# Fitting a helical minibinder to phosphopantetheine adenylyltransferase

A surface that mixes exposed hydrocarbon with charged groups poses a double problem: a partner must cover the nonpolar parts closely while leaving the polar ones with water or a hydrogen-bonding substitute. The site studied here, on phosphopantetheine adenylyltransferase from Nitrososphaerota, was of this kind. It comprised nonpolar strands, loops bearing aromatic rings, and a helix on which leucine and isoleucine lay among charged residues.

Target sequence: MARFSVVATGGTFDEIHAGHIALLQKAFEVGQKVIIGVSSDEFAYKNKGKKLNYDFEQRVQNLRKTIKAEFGDVDYVIAKLDNHFGPAVTTGDVQALVASSETQSKGGLLNEIRAEKGLKPVQVIAVDLVKAEDGQPISSSRIRRGEIDKQGRLLKDDSRGLNNS

Starting sequence of the 76-residue, three-helix binder: GLEEVYRLEDDLLAAAKKGKSDKEIKKKMKAFFNALRSYLLANKDKLGLTEEEAMKEFQANLVMAFVAVMVFSSDN

Co-folded model of the target and the binder:
């Protein structure tokens, strides 16, 4: 039985890759139900400009297909991350956050604030970044640029390397 | 009111986007969460909520707002 009734995680999920799979795998391993925050186009645009490959509906559709293919029929809800808080989409108290080791420290900030309000801490579960073949992290930006595939394998798109001279 | 809650949320997310320090992010998170809590408690009867239900709503929104900050910060 999973350790927590409800866990939360999130991302933009533009080019879904092995790093996202590792994050989701941990979330479904420790959570009976997973709340997945997915950036709206406006939210992602304000952060990343207009360089995403997929709009929100496409990213959600791709995410659902990936989850089905990788994990089967698991219990989750997608919550749209937008500029304003909205009605709670959770059906209970979130007990854990599953985050990359890159963003883990932000969990400490949340728990400081929760302690000030007399609330129990949320457990922060860190997932290491998945590395590409070159030892650098896999990222959607690298995939969009054609440097690596979704599994982090290097792509050889400029290998015809007689330089113009 | 609700307008202030939205403004503080926007302020928090803008700071996260700009990669502001953890100290500054914490300050803005506190301001937003205090305003959200105050709004929900002050308006619970109008919203049809008991005090317990209003606090559950606060807790859920607090976690999801934090997920948004994490996502915004990780995309730098």
């Amino acid at each position: 039985m999973a350790r927590f009734s409800v866990v939360a995680t999130g991302g933009t999920f533009d080019e879904i890759h092995a790093g996202h799979i590792a994050l989701l795998q941990k979330a479904f391993e420790v959570g009976q139900k997973v709340i997945i925050g997915v950036s709206s186009d406006e939210f992602a645009y304000k952060n990343k400009g207009k360089k995403l490959n997929y709009d929100f509906e496409q990213r959600v559709q791709n995410l659902r297909k990936t989850i089905k293919a990788e994990f089967g029929d698991v219990d989750y809800v997608i919550a749209k991350l937008d500029n304003h808080f909205g009605p709670a989409v959770t059906t209970g108290d979130v007990q854990a956050l599953v985050a990359s080791s890159e963003t883990q420290s932000k969990g400490g900030l949340l728990n400081e604030i929760r302690a000030e309000k007399g609330l129990k801490p949320v457990q922060v579960i860190a997932v290491d970044l998945v590395k590409a073949e070159d030892g650098q992290p896999i990222s959607s930006s690298r995939i969009r640029r054609g440097e690596i595939d979704k599994q982090g394998r290097l792509l050889k798109d400029d290998s015809r390397g007689l330089n113009n001279s | 009111g609700l307008e202030e809650v939205y403004r503080l949320e926007d302020d928090l997310l803008a700071a996260a986007k700009k990669g502001k320090s953890d100290k500054e992010i914490k300050k803005k998170m506190k301001a937003f969460f205090n305003a959200l809590r105050s709004y929900l408690l002050a308006n619970k009867d109008k919203l049809g909520l008991t005090e317990e239900e209003a606090m559950k709503e606060f807790q859920a929104n607090l976690v999801m707002a934090f997920v948004a900050v994490m996502v915004f910060s990780s995309d730098n």

Every structure and effect described here was predicted, and none was measured. Each mutant was compared with the baseline, the best design up to that point.

## 1. Phenylalanine 72 to leucine

Phe72, in the binder's third helix, lay against the target's Phe43, Lys46 and Asn47, and its backbone hydrogen-bonded to Asn47. The mutant came out ahead in the prediction and became the baseline. Leu72 still touched Phe43 and Asn47, while binder Asp10 gained a hydrogen bond to target His84. The smaller side chain may have let the binder settle better against these loops.

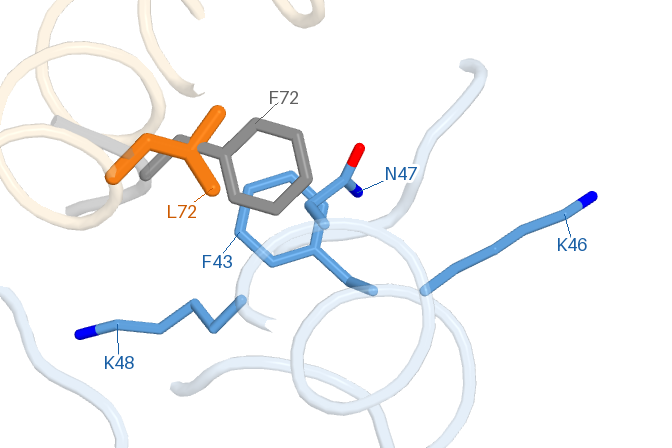
Phenylalanine 72 (old side chain, gray) to leucine (new, orange), with target Phe43, Lys46, Asn47 and Lys48 in blue. The close-ups each come from a single predicted structure, whose polar contacts are dashed; a bond that most other predictions lack is treated as absent in the text.

## 2. Phenylalanine 66 to alanine

Also in the third helix, Phe66 reached the target's strand residue Leu97 and helical Lys106, Gly107 and Leu110. Alanine was expected to enhance affinity greatly and was carried forward. Ala66 touched only Leu110, but binder Asp22, Lys26 and Phe58 made new contacts along the target helix. The ring had probably been too bulky, holding neighboring surfaces apart.

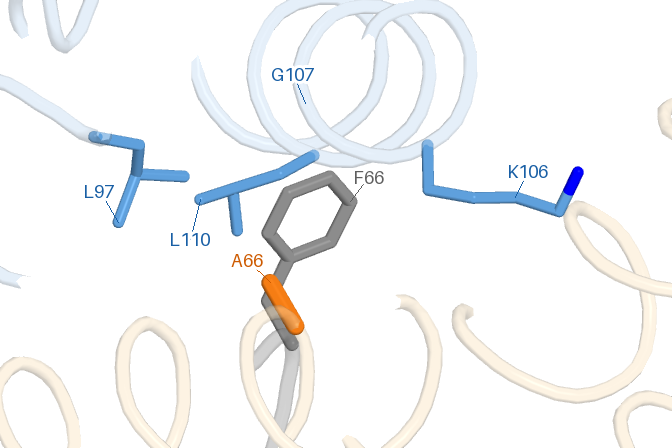
Phenylalanine 66 to alanine, beside target Leu97, Lys106, Gly107 and Leu110.

## 3. Alanine 66 to tyrosine

Binder Ala66, resting on target Leu110, was next replaced by tyrosine. This mutant fell far behind in the prediction, so alanine stayed. Tyr66 recovered the phenylalanine's contacts and hydrogen-bonded to the backbone of target Gly107, yet binder Asp22 and Met29 lost contacts with the target helix. Both rings thus fared poorly, suggesting crowding that a hydrogen bond could not repay.

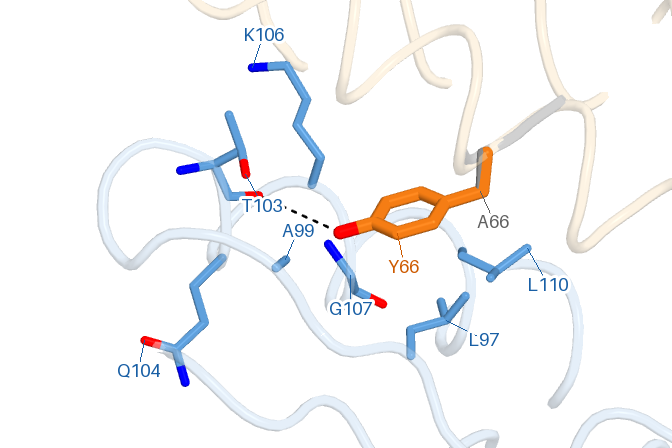
Alanine 66 to tyrosine, among target Leu97, Lys106, Gly107 and Leu110.

## 4. Lysine 17 to leucine

Lys17, in the binder's first helix, donated a hydrogen bond to the backbone of target Lys46 and lay along Asn47 and Lys48. Predicted affinity hardly changed with leucine, and the baseline stood. Leu17 touched only Asn47. The lost bond was presumably worth little, as is common where water can take its place.

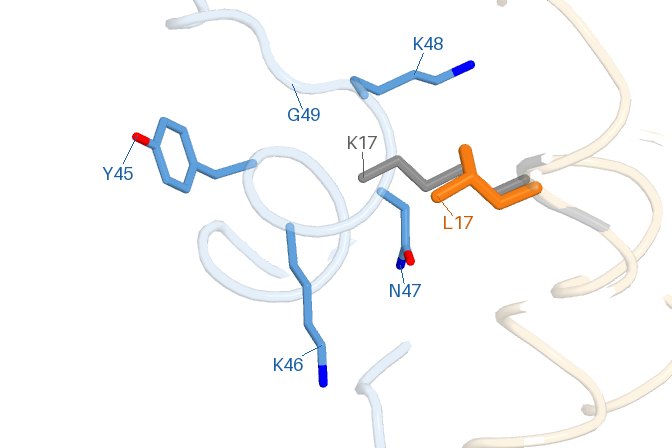
Lysine 17 to leucine, near target Lys46, Asn47 and Lys48.

## 5. Asparagine 76 to serine

The binder's C-terminal Asn76 hydrogen-bonded to target His17 and Ser140 and touched His20 and Ser139. Serine came out level in the prediction and was not adopted. Ser76 only grazed this region, so the terminal contacts appeared dispensable, perhaps because fixing a mobile chain end costs about as much as it returns.

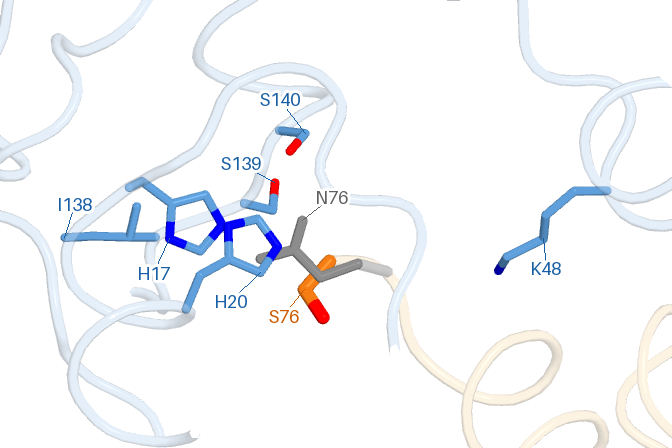
Asparagine 76 to serine, with target His17, His20, Ser139 and Ser140.

## 6. Methionine 29 to threonine

From the binder's second helix, Met29 covered Leu109, Leu110 and Ile113 on the target helix. Threonine was expected to reduce affinity sharply, and methionine remained. Thr29 reached only Ile113, and binder Asp22 and Lys26 also lost contacts. A short, polar, β-branched residue probably covered this hydrophobic patch poorly and suited its own helix less well.

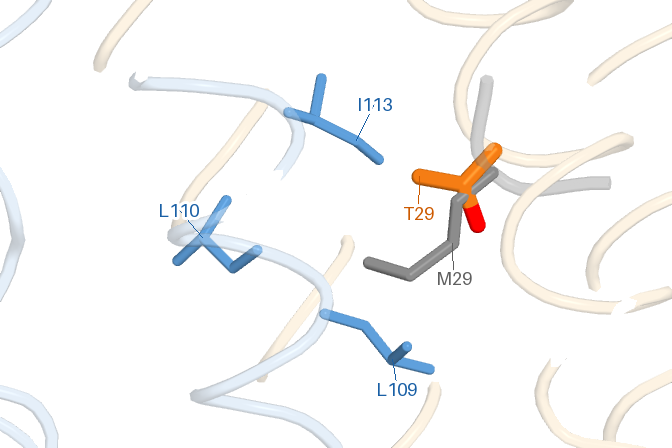
Methionine 29 to threonine, facing target Leu109, Leu110 and Ile113.

## 7. Phenylalanine 33 to leucine

One turn farther along, binder Phe33 rested on target Leu110 and Ile113. The leucine mutant was neither ahead nor behind in the prediction and was set aside. Leu33 kept Ile113, while binder Leu62 gained contact with target Leu110 and Arg114, possibly compensating for the missing ring.

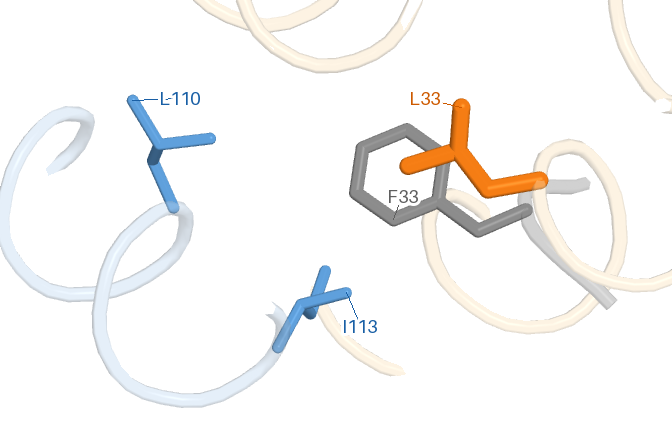
Phenylalanine 33 to leucine, beside target Leu110 and Ile113.

## 8. Leucine 13 to tyrosine and lysine 30 to arginine

Leu13, in the binder's first helix, touched target Phe43 and Asn83, while Lys30, in the second, formed a salt bridge with target Glu116. Together the substitutions were expected to enhance affinity, and both entered the baseline. Tyr13 and Arg30 kept the same partners, so the contacts did not explain the gain, and this mutant alone could not assign it to either residue.

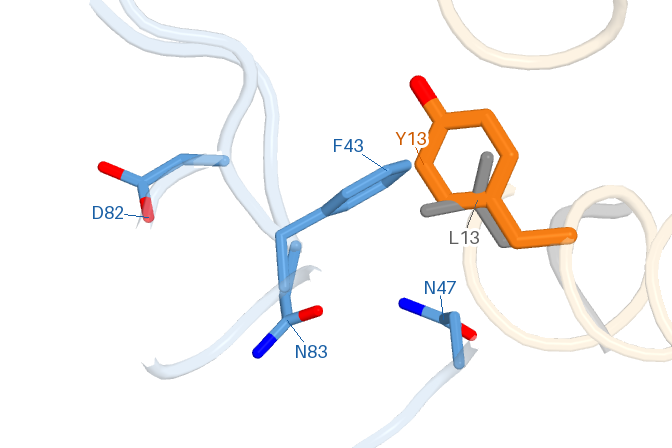
Leucine 13 to tyrosine, with target Phe43, Asn47, Asp82 and Asn83.

## 9. Aspartate 10 to glutamate and asparagine 34 to glutamine

The binder's first-helix Asp10 formed a salt bridge with target Lys46 and a hydrogen bond with His84; its second-helix Asn34 hydrogen-bonded to target Lys117. Lengthening both left predicted affinity about the same, and neither substitution was kept. Glu10 held His84 but lost the salt bridge, and Gln34 scarcely reached Lys117. These links to flexible lysines may have contributed little.

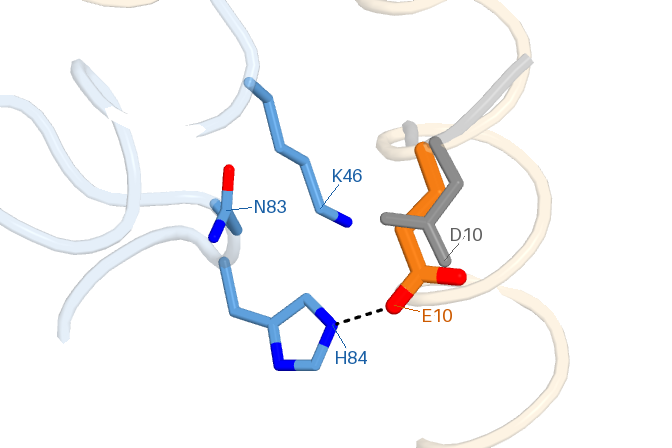
Aspartate 10 to glutamate, near target Lys46, Asn83 and His84.

## 10. Leucine 62 to methionine

In the baseline, Leu62 of the binder's third helix only brushed target Leu110 and Leu119. Methionine came out ahead in the prediction and was retained. Met62 settled against target Leu110 and Arg114, its longer, unbranched chain probably filling space that leucine had left loosely occupied.

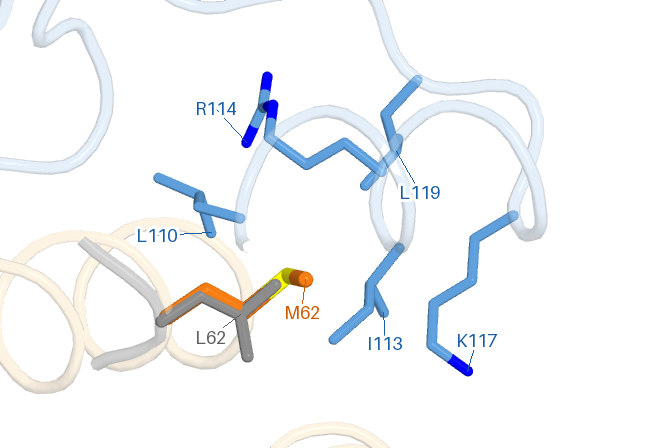
Leucine 62 to methionine, among target Leu110, Arg114 and Leu119.

## 11. Methionine 70 to tyrosine

Binder Met70, two turns along, nestled among target Leu97, Ala99, Thr103 and Lys106. The substitution was expected to reduce affinity and was dropped. Tyr70 touched only Ala99, suggesting that a rigid ring could not follow the recess between strand and helix as methionine had.

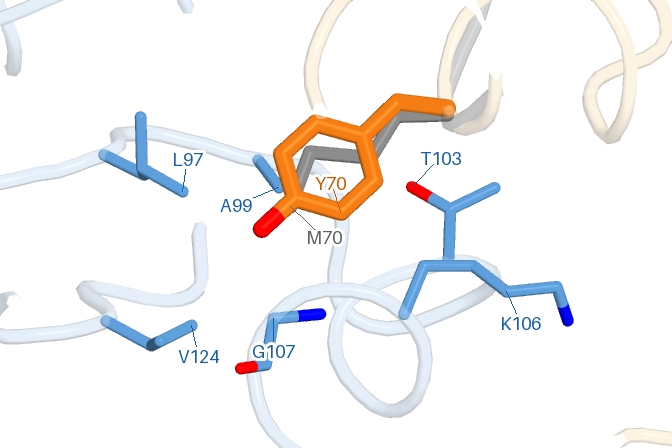
Methionine 70 to tyrosine, with target Leu97, Ala99, Thr103 and Lys106.

## 12. Methionine 29 to leucine

Binder Met29 now lay against target Leu109 and Ile113. Leucine drew level in the prediction, leaving the baseline unchanged. Leu29 preserved both contacts, unlike threonine. The position therefore seemed to need a nonpolar side chain of sufficient reach, with no special requirement for sulfur.

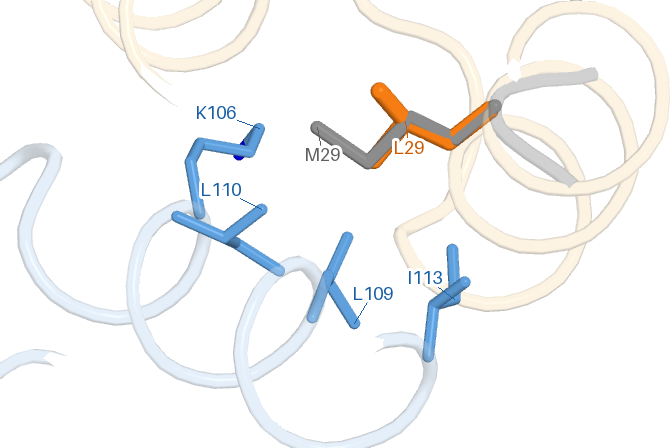
Methionine 29 to leucine, facing target Leu109, Leu110 and Ile113.

## 13. Glutamate 9 to histidine and methionine 29 to valine

Glu9, in the binder's first helix, lay on target His84 and Phe85 and hydrogen-bonded to the Phe85 backbone; binder Met29 covered target Leu109 and Ile113. The double mutant came out far behind in the prediction and was discarded. His9 kept His84 but traded Phe85 for Asn83, bonding to its backbone, while Val29 merely skimmed Ile113. Valine's short, branched shape recalled threonine, but either substitution, or both, could have caused the loss.

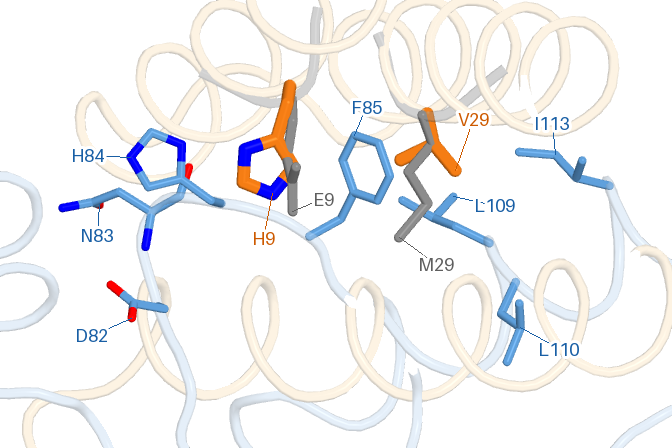
Glutamate 9 to histidine and methionine 29 to valine, with target Asn83, His84, Phe85, Leu109 and Ile113.

## 14. Lysine 17 to glutamate

In this baseline, binder Lys17 made only glancing contact with target Glu42 and Phe43. Reversing its charge had no clear effect on predicted affinity, so lysine stayed. Glu17 leaned on target Asn47. With positive, nonpolar and negative residues all tolerated, the position was probably peripheral.

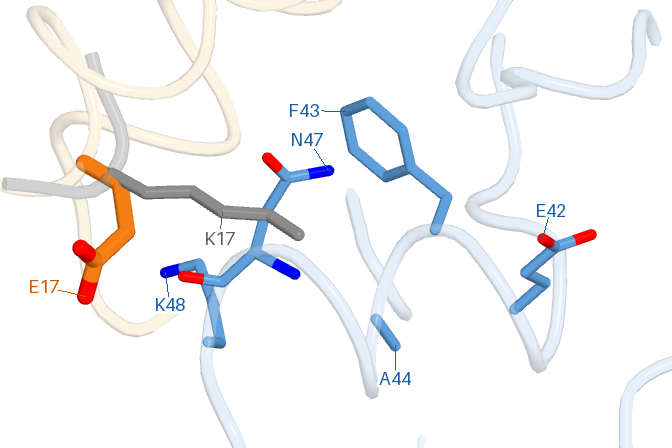
Lysine 17 to glutamate, near target Glu42, Phe43 and Asn47.

## 15. Phenylalanine 33 to asparagine

Binder Phe33, still against target Leu110 and Ile113, was exchanged for a small amide. The prediction placed this mutant alongside the baseline, which kept phenylalanine. Asn33 hardly met the target, but binder Met29 shifted onto Leu110 and binder Met62 reached Ile113. As with leucine here, neighbors may have covered the vacated surface.

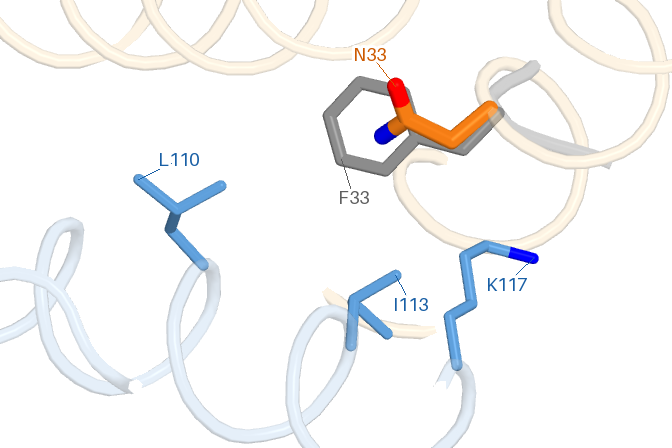
Phenylalanine 33 to asparagine, beside target Leu110, Ile113 and Lys117.

## 16. Tyrosine 13 to leucine

Binder Tyr13, which touched target Phe43 and Asn83, was returned to leucine with Arg30 left in place. Affinity was expected to stay about the same, and tyrosine was retained. Leu13 had the same partners. This pointed to Arg30 as the likelier source of the gain in mutant 8, perhaps because its guanidinium group paired better with target Glu116.

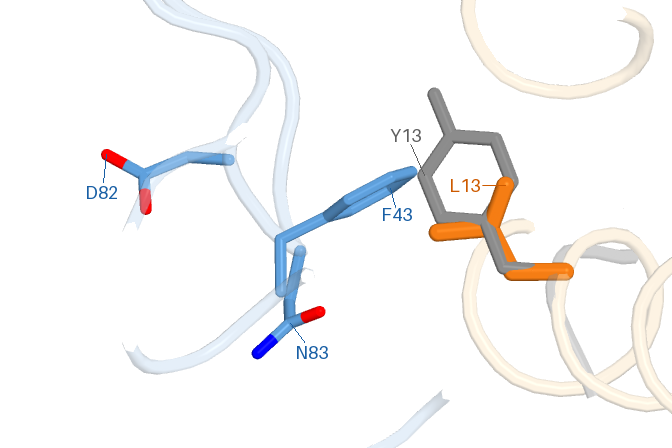
Tyrosine 13 to leucine, with target Phe43, Asp82 and Asn83.

## What the target favored

The best design was mutant 10, which came out far ahead of the start in the prediction and had a confidently modelled interface. It differed from the start by Tyr13, Arg30, Met62, Ala66 and Leu72.

Final sequence: GLEEVYRLEDDLYAAAKKGKSDKEIKKKMRAFFNALRSYLLANKDKLGLTEEEAMKEFQANMVMAAVAVMVLSSDN

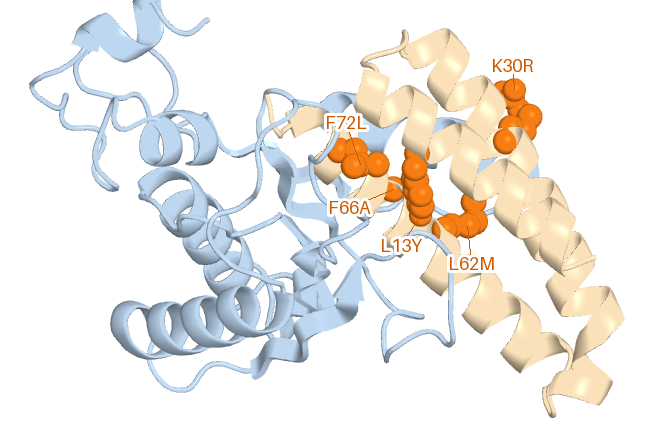
The final complex, with the target pale blue, the binder pale orange and the side chains that differ from the start as orange spheres.

The predictions favored a third helix whose nonpolar side chains matched the available space: alanine at binder position 66 against target Leu110, flexible methionines at 62 and 70, and leucine at 72 against target Phe43. Binder Val63, Met64, Val67 and Val71 also met nonpolar surface in and near the target's strands, although they were never varied.

On the second helix, the predictions favored methionine or leucine at 29 to cover target Leu109 and Ile113, and probably arginine at 30 opposite target Glu116. The first helix met the target's His84 and Phe85, where keeping binder Glu9 appeared prudent, though its contribution was not isolated. Binder positions 10, 13, 17, 33, 34 and 76 tolerated the alternatives tried.

The choices to avoid, by prediction, were an aromatic ring at 66, tyrosine at 70, and threonine or possibly valine at 29. Fit appeared to matter more than the extent of any one residue's contacts.